Interviewer: The target is a TIGR01244 family phosphatase from an unclassified Hyphomicrobium.

Target sequence: MPPIRPISDRVYISGWLGKDDFTNVKALGFQKVVNFRPDNEAQDQIPSTEAEAAARDAGLEYTHIPVTRQNLFTDDVVGKAAQEFASGERTLAYCASGQRAAIVWAAATVRSHPVDEVLSSAGGCGFDLRLVRDDLEAQAVRARQSPGFWDGRNSASVNDRQAFALGRAETSPYQRRTLLKPSG

Starting minibinder: ERERIRRRFERDAREFREVYEEYRRRFGGDPRRAFDEYFENDEDFRRFLKEYYLRYLDVSLEEMARRLGFR

A model of the two together, with the target as the first chain:
Amino acid sequence: MPPIRPISDRVYISGWLGKDDFTNVKALGFQKVVNFRPDNEAQDQIPSTEAEAAARDAGLEYTHIPVTRQNLFTDDVVGKAAQEFASGERTLAYCASGQRAAIVWAAATVRSHPVDEVLSSAGGCGFDLRLVRDDLEAQAVRARQSPGFWDGRNSASVNDRQAFALGRAETSPYQRRTLLKPSG
Amino acid sequence: ERERIRRRFERDAREFREVYEEYRRRFGGDPRRAFDEYFENDEDFRRFLKEYYLRYLDVSLEEMARRLGFR
Repeated sequence: MPPIRPISDRVYISGWLGKDDFTNVKALGFQKVVNFRPDNEAQDQIPSTEAEAAARDAGLEYTHIPVTRQNLFTDDVVGKAAQEFASGERTLAYCASGQRAAIVWAAATVRSHPVDEVLSSAGGCGFDLRLVRDDLEAQAVRARQSPGFWDGRNSASVNDRQAFALGRAETSPYQRRTLLKPSG
Repeated sequence: ERERIRRRFERDAREFREVYEEYRRRFGGDPRRAFDEYFENDEDFRRFLKEYYLRYLDVSLEEMARRLGFR
């Protein structure tokens, strides 16, 4: 069994599961598994159809939402994940290492929670997602702009994010070198 | 594709190591603190790290810091 990390009250994150792990997942009190790992990423990986059979045989609900670098912030992936995470069921979400599952959980959750709280929750269970802060903020903005519905959370967060984005490290010794140019 | 991206990251990692040694002189040799200051204050450093982070999706920020010599 890979380590299982509590990212919220109802959602937990892990790395990949083998065929025999699903019985243990059920025994730990989970009701649902979400597999974010595309098939055929590693030679020793079980296919999603086999994982689904093992999950259902153990008495778990199972959903496969394959995540790649091209689709992880799309409305299709994030929307499906949001539905799975909103069910109220105790859910284990996994991919190869758990990092994609945590990113997609964060993208779904910032639709209704402040970005700083979501980053703190992920960081508290071992997923430092600071590199995708801008993508998470874009998800939050996009959710407020959805047609036809007020969500009530739009005024304070814009000003806080704008203030937060202003420079803070005036005393940093490497400010004189503001650019490090990676190749490519 | 992945091999080309990996070789690019490793080449750029050597360049970042030189910046790390300059930064280390200023903060007294605490590499974790040096990484945090550079991460917070250099947008191109963050952009470089993010490119690799999203292309492989399983390489953690901690592992990238280790590869760059900050750990």

Every structure and change in binding discussed here is computed, not measured.

The first candidate is F45L/K50M. Binder F45 has no steady target contact, while K50 rests against target L131 and forms a salt bridge with target D135. Does the pair compromise binding?

Designer: Yes, predicted binding falls sharply, and no reliable pose emerges. Losing the salt bridge is a plausible cause, though shrinking F45 could also unsettle the binder's fold.

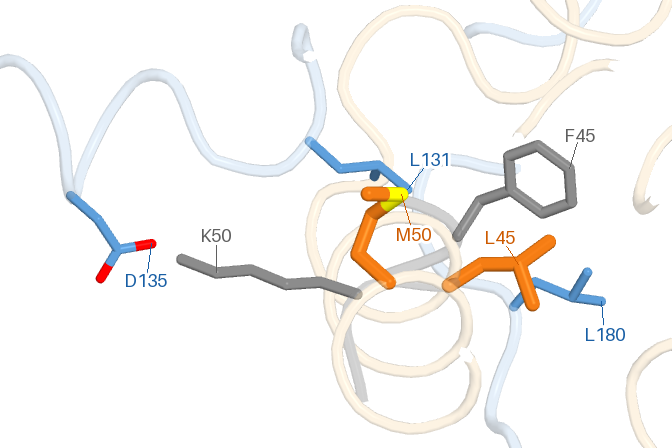
F45L/K50M on the earlier pose, with old side chains gray, new ones orange, and target L131, D135 and L180 blue. These views use one predicted model apiece and draw its polar contacts as dashes; the text goes by what most predictions agree on, which may be fewer bonds.

Interviewer: Binder R55 only grazes target R69. Does R55N reduce binding?

Designer: No, predicted binding holds. The pose shifts, asparagine packs against and hydrogen-bonds to target R69, and binder L57 reaches target L72. These contacts bring no clear gain, so the starting design stays.

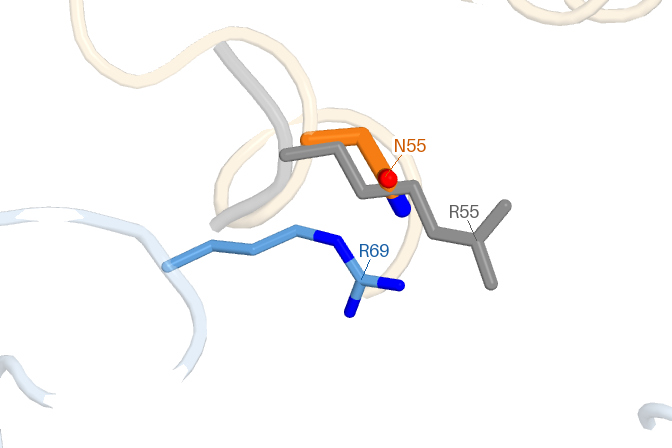
R55N beside target R69, with the old binder laid onto the new pose.

Interviewer: R55N/R71L pairs that mutation with one at binder R71, which has no steady target contact. Does binding rise?

Designer: Yes, it is predicted to rise, making this the best design so far. N55 hydrogen-bonds to target R69, and in the shifted pose binder D58 trades its earlier contacts with target S97 for a backbone hydrogen bond. Since R55N alone is neutral, R71L seems to make the difference, though the leucine has no steady contact to explain it.

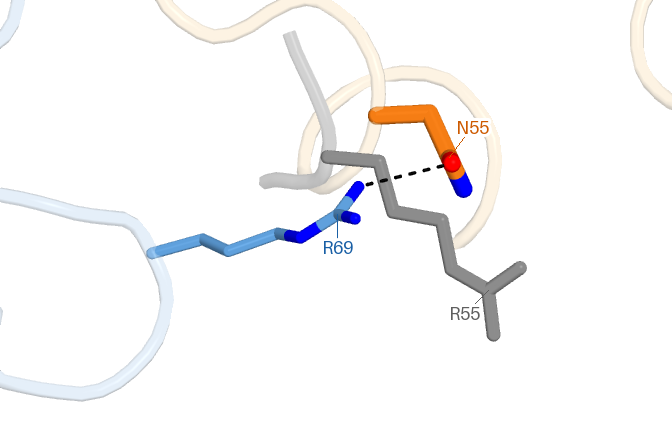
R55N beside target R69.

Interviewer: Binder L49 lies against target L131, and binder Y53 against target Q99, I103, L131 and V132. Is L49Q/Y53F an improvement?

Designer: No, a predicted regression. F53 keeps the same partners, but Q49 hardly reaches L131. A polar amide probably suits that hydrophobic spot poorly, although this pair cannot separate the two mutations.

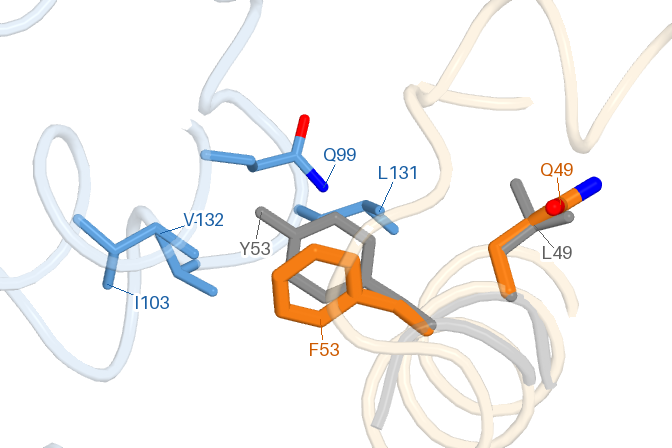
L49Q/Y53F with target Q99, I103, L131 and V132, on the new pose.

Interviewer: Binder K50 pairs with target D135. Binder D58 bonds to target S97 and forms a salt bridge with target R100, but sits near the target's like-charged E41. Does K50N/D58S compromise binding?

Designer: Yes, severely in the prediction, leaving no dependable pose. Both salt bridges lose their binder charge, which probably outweighs any relief from repulsion near E41.

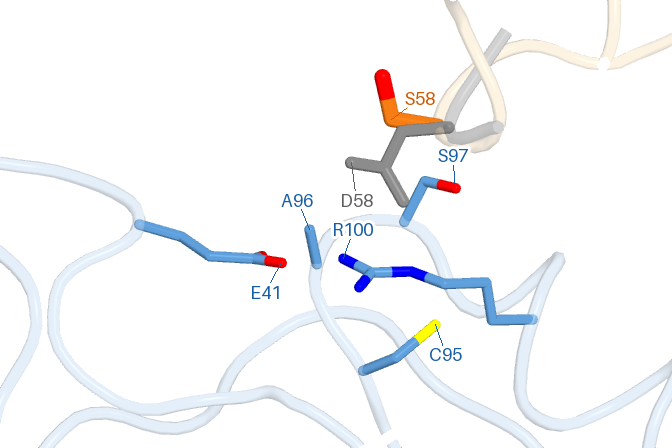
D58S on the earlier pose, near target E41, S97 and R100.

Interviewer: Binder E62, in the fourth helix, makes no lasting target contact. Does E62D reduce binding?

Designer: Yes, modelled binding drops. D62 also lacks a partner, but the pose shifts, and hydrogen bonds disappear from binder N55 to target R69 and from binder L57 and V59 to target Q99. Aspartate favors helices less than glutamate, so it may disturb the neighboring loop.

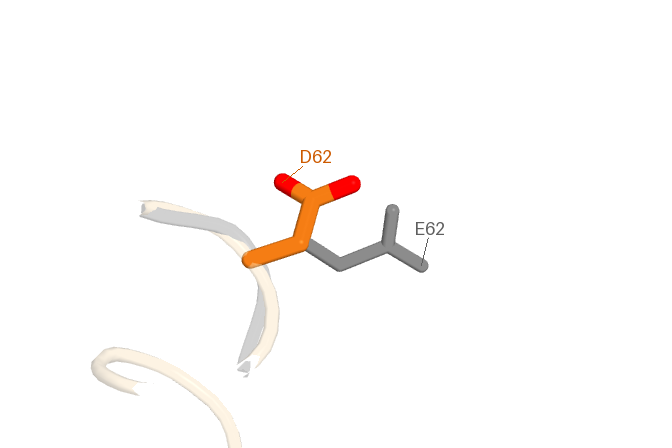
E62D on the new pose, with no target residue close enough to draw.

Interviewer: Next is F39W/D58I. Binder F39 leans on target R130 and L131, and D58 engages target S97 and R100. Does binding rise?

Designer: No, it is predicted to fall steeply, with no trustworthy pose. Isoleucine cannot form the salt bridge, and tryptophan may be too bulky. Either could be responsible.

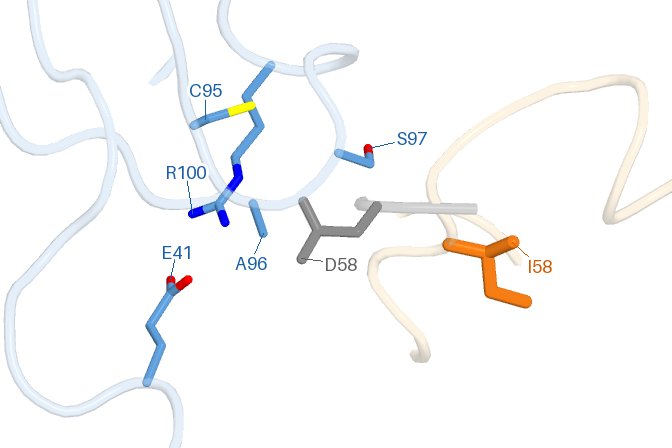
D58I on the earlier pose, near target E41, S97 and R100.

Interviewer: Does F39L alone, at that same contact with target R130 and L131, represent an improvement?

Designer: Yes, a predicted improvement, and it is carried forward. Leucine only brushes those residues, so extra contact does not explain the gain. A smaller side chain may let the binder settle better as the pose shifts.

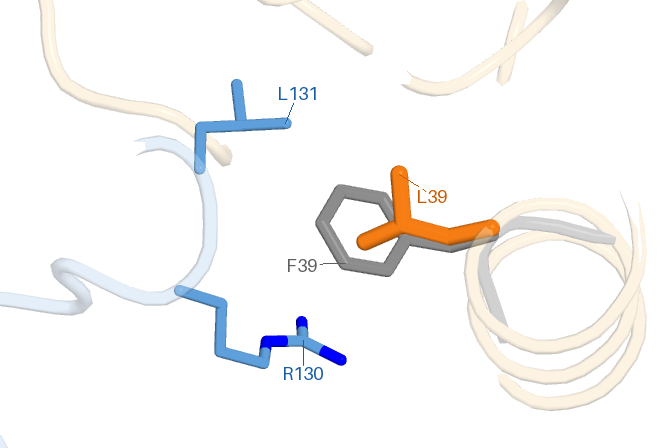
F39L beside target R130 and L131, on the new pose.

Interviewer: Binder D12, in the first helix, has no regular target partner. Does D12T compromise binding?

Designer: No, its predicted binding matches the best design so far. Threonine meets target Y174, apparently to little effect, and is not kept.

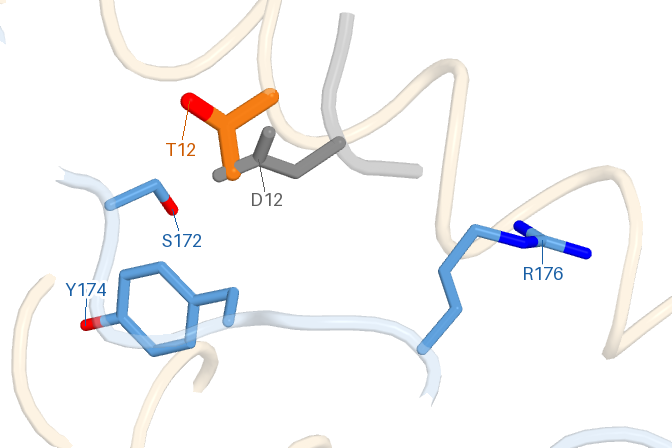
D12T near target S172, Y174 and R176.

Interviewer: Binder Y38 touches target L180 in the starting design but has no steady contact now. Does Y38K reduce binding?

Designer: No, computed binding holds. Lysine finds no partner either, suggesting this position now contributes little to the interface. Tyrosine stays.

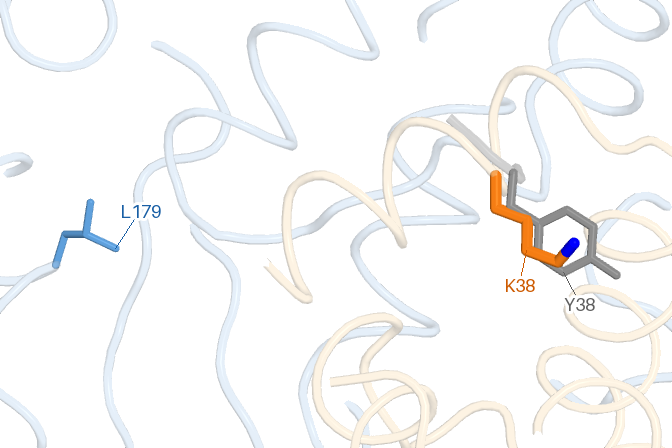
Y38K near target L179.

Interviewer: Binder F16 has no stable target contact, while D58 still engages target S97 and R100. Does binding rise after F16L/D58R?

Designer: No, predicted binding plunges, and the pose becomes uncertain. Arginine might attract target E41, but would likely repel R100. Every candidate replacing D58 so far fares much worse, which implicates the aspartate, although each carries a second mutation.

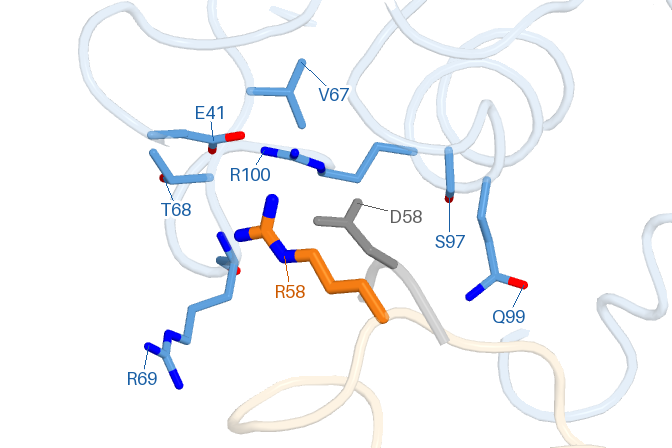
D58R on the earlier pose, near target E41, R69, S97 and R100.

Interviewer: Binder L57 nestles against target R69, L72 and R100, with a backbone hydrogen bond to target Q99. Is L57P an improvement?

Designer: No, the prediction is a regression. Proline retains the Q99 bond and R100 contact but loses R69 and L72, while binder M64 gains target L131. Leucine's longer reach probably matters, and proline may also constrain the loop.

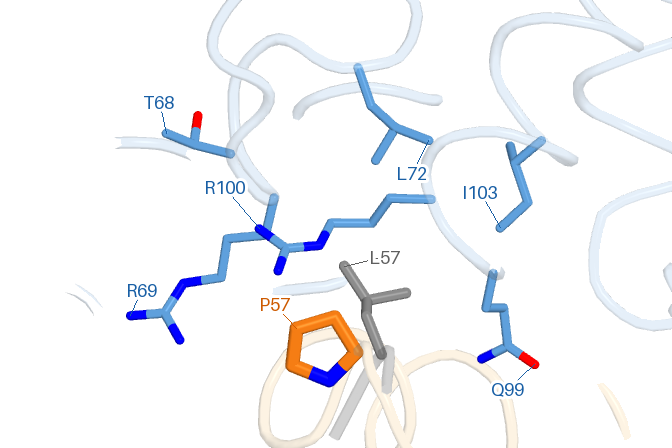
L57P among target R69, L72, Q99 and R100.

Interviewer: Binder E15 has no consistent target contact. Does E15T compromise binding?

Designer: No, predicted binding is about equal. Threonine makes no steady contact either, which fits a position outside the interface. It is not adopted.

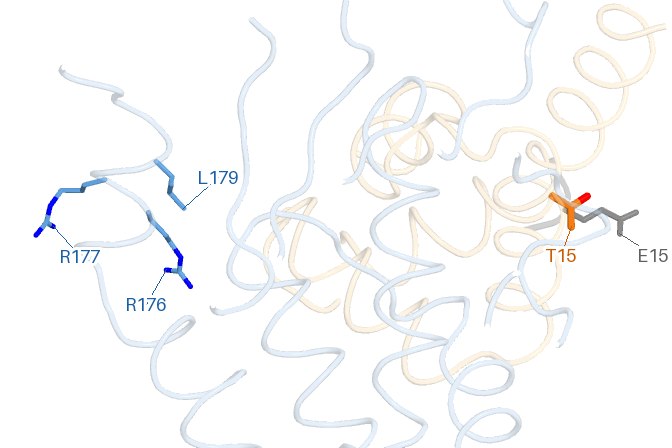
E15T near target R176, R177 and L179.

Interviewer: Binder D44 now lacks a steady partner, and L54 just skims target R69. Does D44E/L54V reduce binding?

Designer: Yes, it lowers predicted binding. The contacts are essentially unchanged and offer no explanation. Valine's branching near the backbone might weaken the third helix, but neither mutation is isolated.

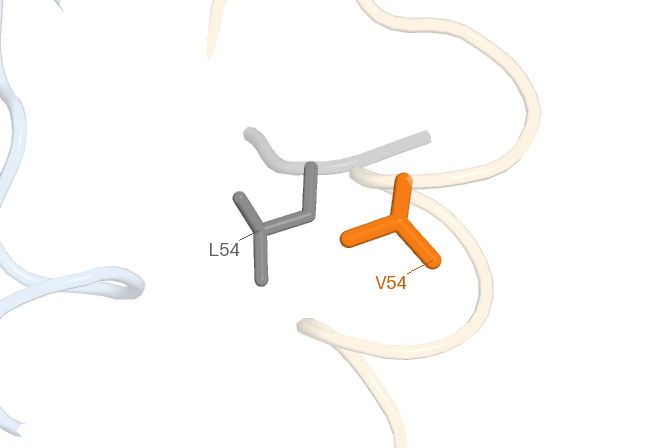
L54V, with no target residue close enough to draw.

Interviewer: Binder D36 forms a salt bridge with target R130, V59 has a backbone hydrogen bond to target Q99, and M64 grazes target L131. Does binding rise with D36S/V59L/M64F?

Designer: No, it is expected to fall. S36 hydrogen-bonds to R130, L59 only brushes Q99, and F64 has no steady contact. Binder E40 gains a salt bridge to R130 and binder Y53 a hydrogen bond to Q99, but Y53 leaves target I103 and V132, and binder L57 loses its Q99 bond. The new polar contacts apparently fail to repay those losses.

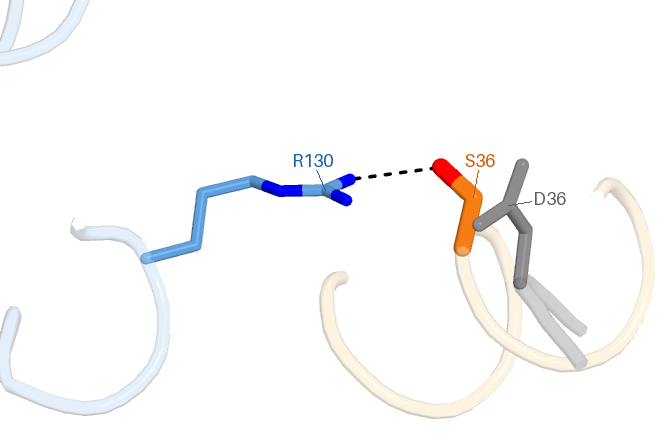
D36S beside target R130.

Interviewer: Binder D44 has no steady partner, N55 bonds to target R69, and V59 to target Q99. Is D44A/N55Y/V59L an improvement?

Designer: No, predicted binding is neither better nor worse, so it is set aside. A44 remains unengaged. Y55 lies against R69 with a backbone hydrogen bond, binder Y53 bonds to Q99, and binder L57 reaches target T68. These gains may offset the lost backbone bonds from positions 57 and 59 to Q99.

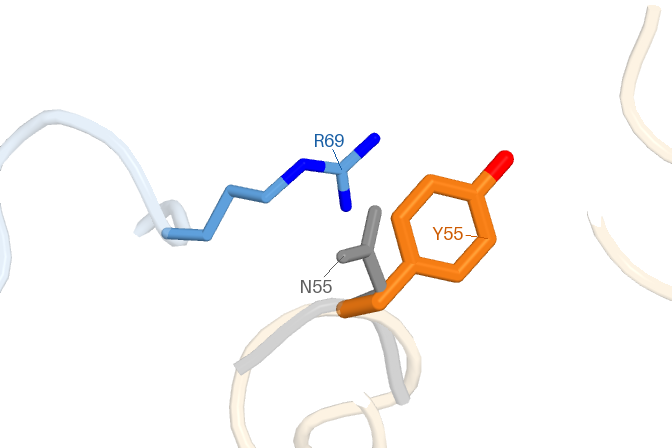
N55Y beside target R69.

Interviewer: Binder Y53 sits against target Q99, I103, L131 and V132. Does Y53F alone compromise binding?

Designer: No, it is a predicted improvement, and it is kept. The ring retains all those partners, and dropping the hydroxyl probably makes burial in this largely hydrophobic patch easier. That points to L49Q as the liability in the earlier pair, although position 39 has since changed.

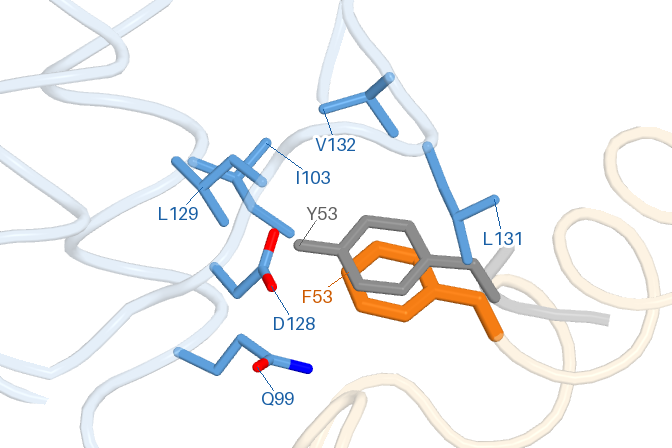
Y53F among target Q99, I103, L131 and V132.

Interviewer: Binder F35 lightly touches target R130, L39 brushes target R130 and L131, and E40 has no steady contact. Does F35L/L39I/E40R reduce binding?

Designer: No, it increases predicted binding, and all three are kept. I39 packs against R130, while L35 and R40 have no steady partners. The pose shifts, bringing binder L61 onto R130 and binder M64 onto L131. Closer packing may explain the gain, but no single mutation can take the credit.

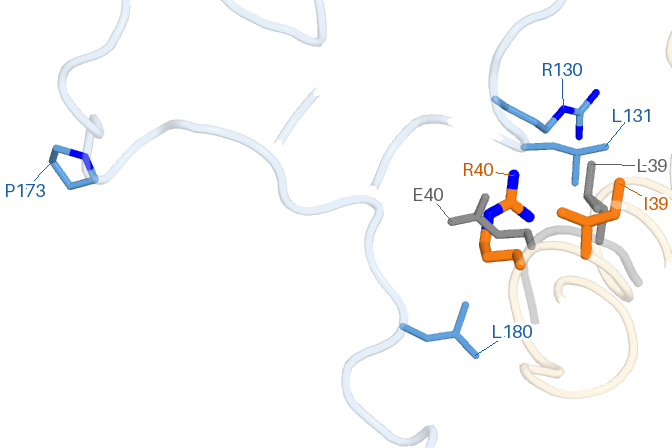
L39I/E40R with target R130, L131, P173 and L180.

Interviewer: Which design is best overall?

Designer: That last candidate, which carries F35L/F39I/E40R/Y53F/R55N/R71L relative to the start. Its predicted binding is far better, and its interface is modelled with confidence.

Final sequence: ERERIRRRFERDAREFREVYEEYRRRFGGDPRRALDEYIRNDEDFRRFLKEYFLNYLDVSLEEMARRLGFL

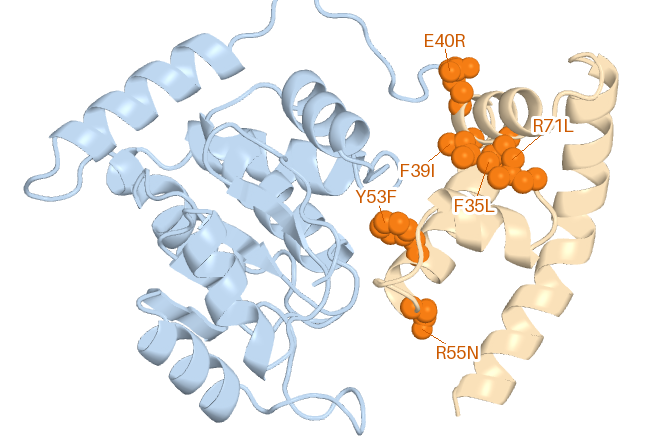
The final complex, with the target pale blue, the binder pale orange, and side chains that differ from the start as orange spheres.

Interviewer: What does this target want from a binder?

Designer: The predictions favor a hydrophobic center flanked by complementary charges. Binder L49, F53, L61 and M64 cover target L131, and phenylalanine is preferred to tyrosine at 53, where the ring also meets target I103 and V132. At binder position 39, beside target R130, they favor leucine or isoleucine over an aromatic ring.

In the binder's loop, they favor leucine at 57, reaching target R69, L72 and R100, and backbone hydrogen bonds from 57 and 59 to target Q99. Position 55 appears more tolerant. The best design also keeps three salt bridges: binder D36 to target R130, binder K50 to target D135, and binder D58 to target R100.

The predictions argue against removing those charges, especially K50 and D58, or making position 49 polar, though that evidence comes from combined mutations. They also disfavor proline at 57 and aspartate at 62, a position that matters even without a steady target contact.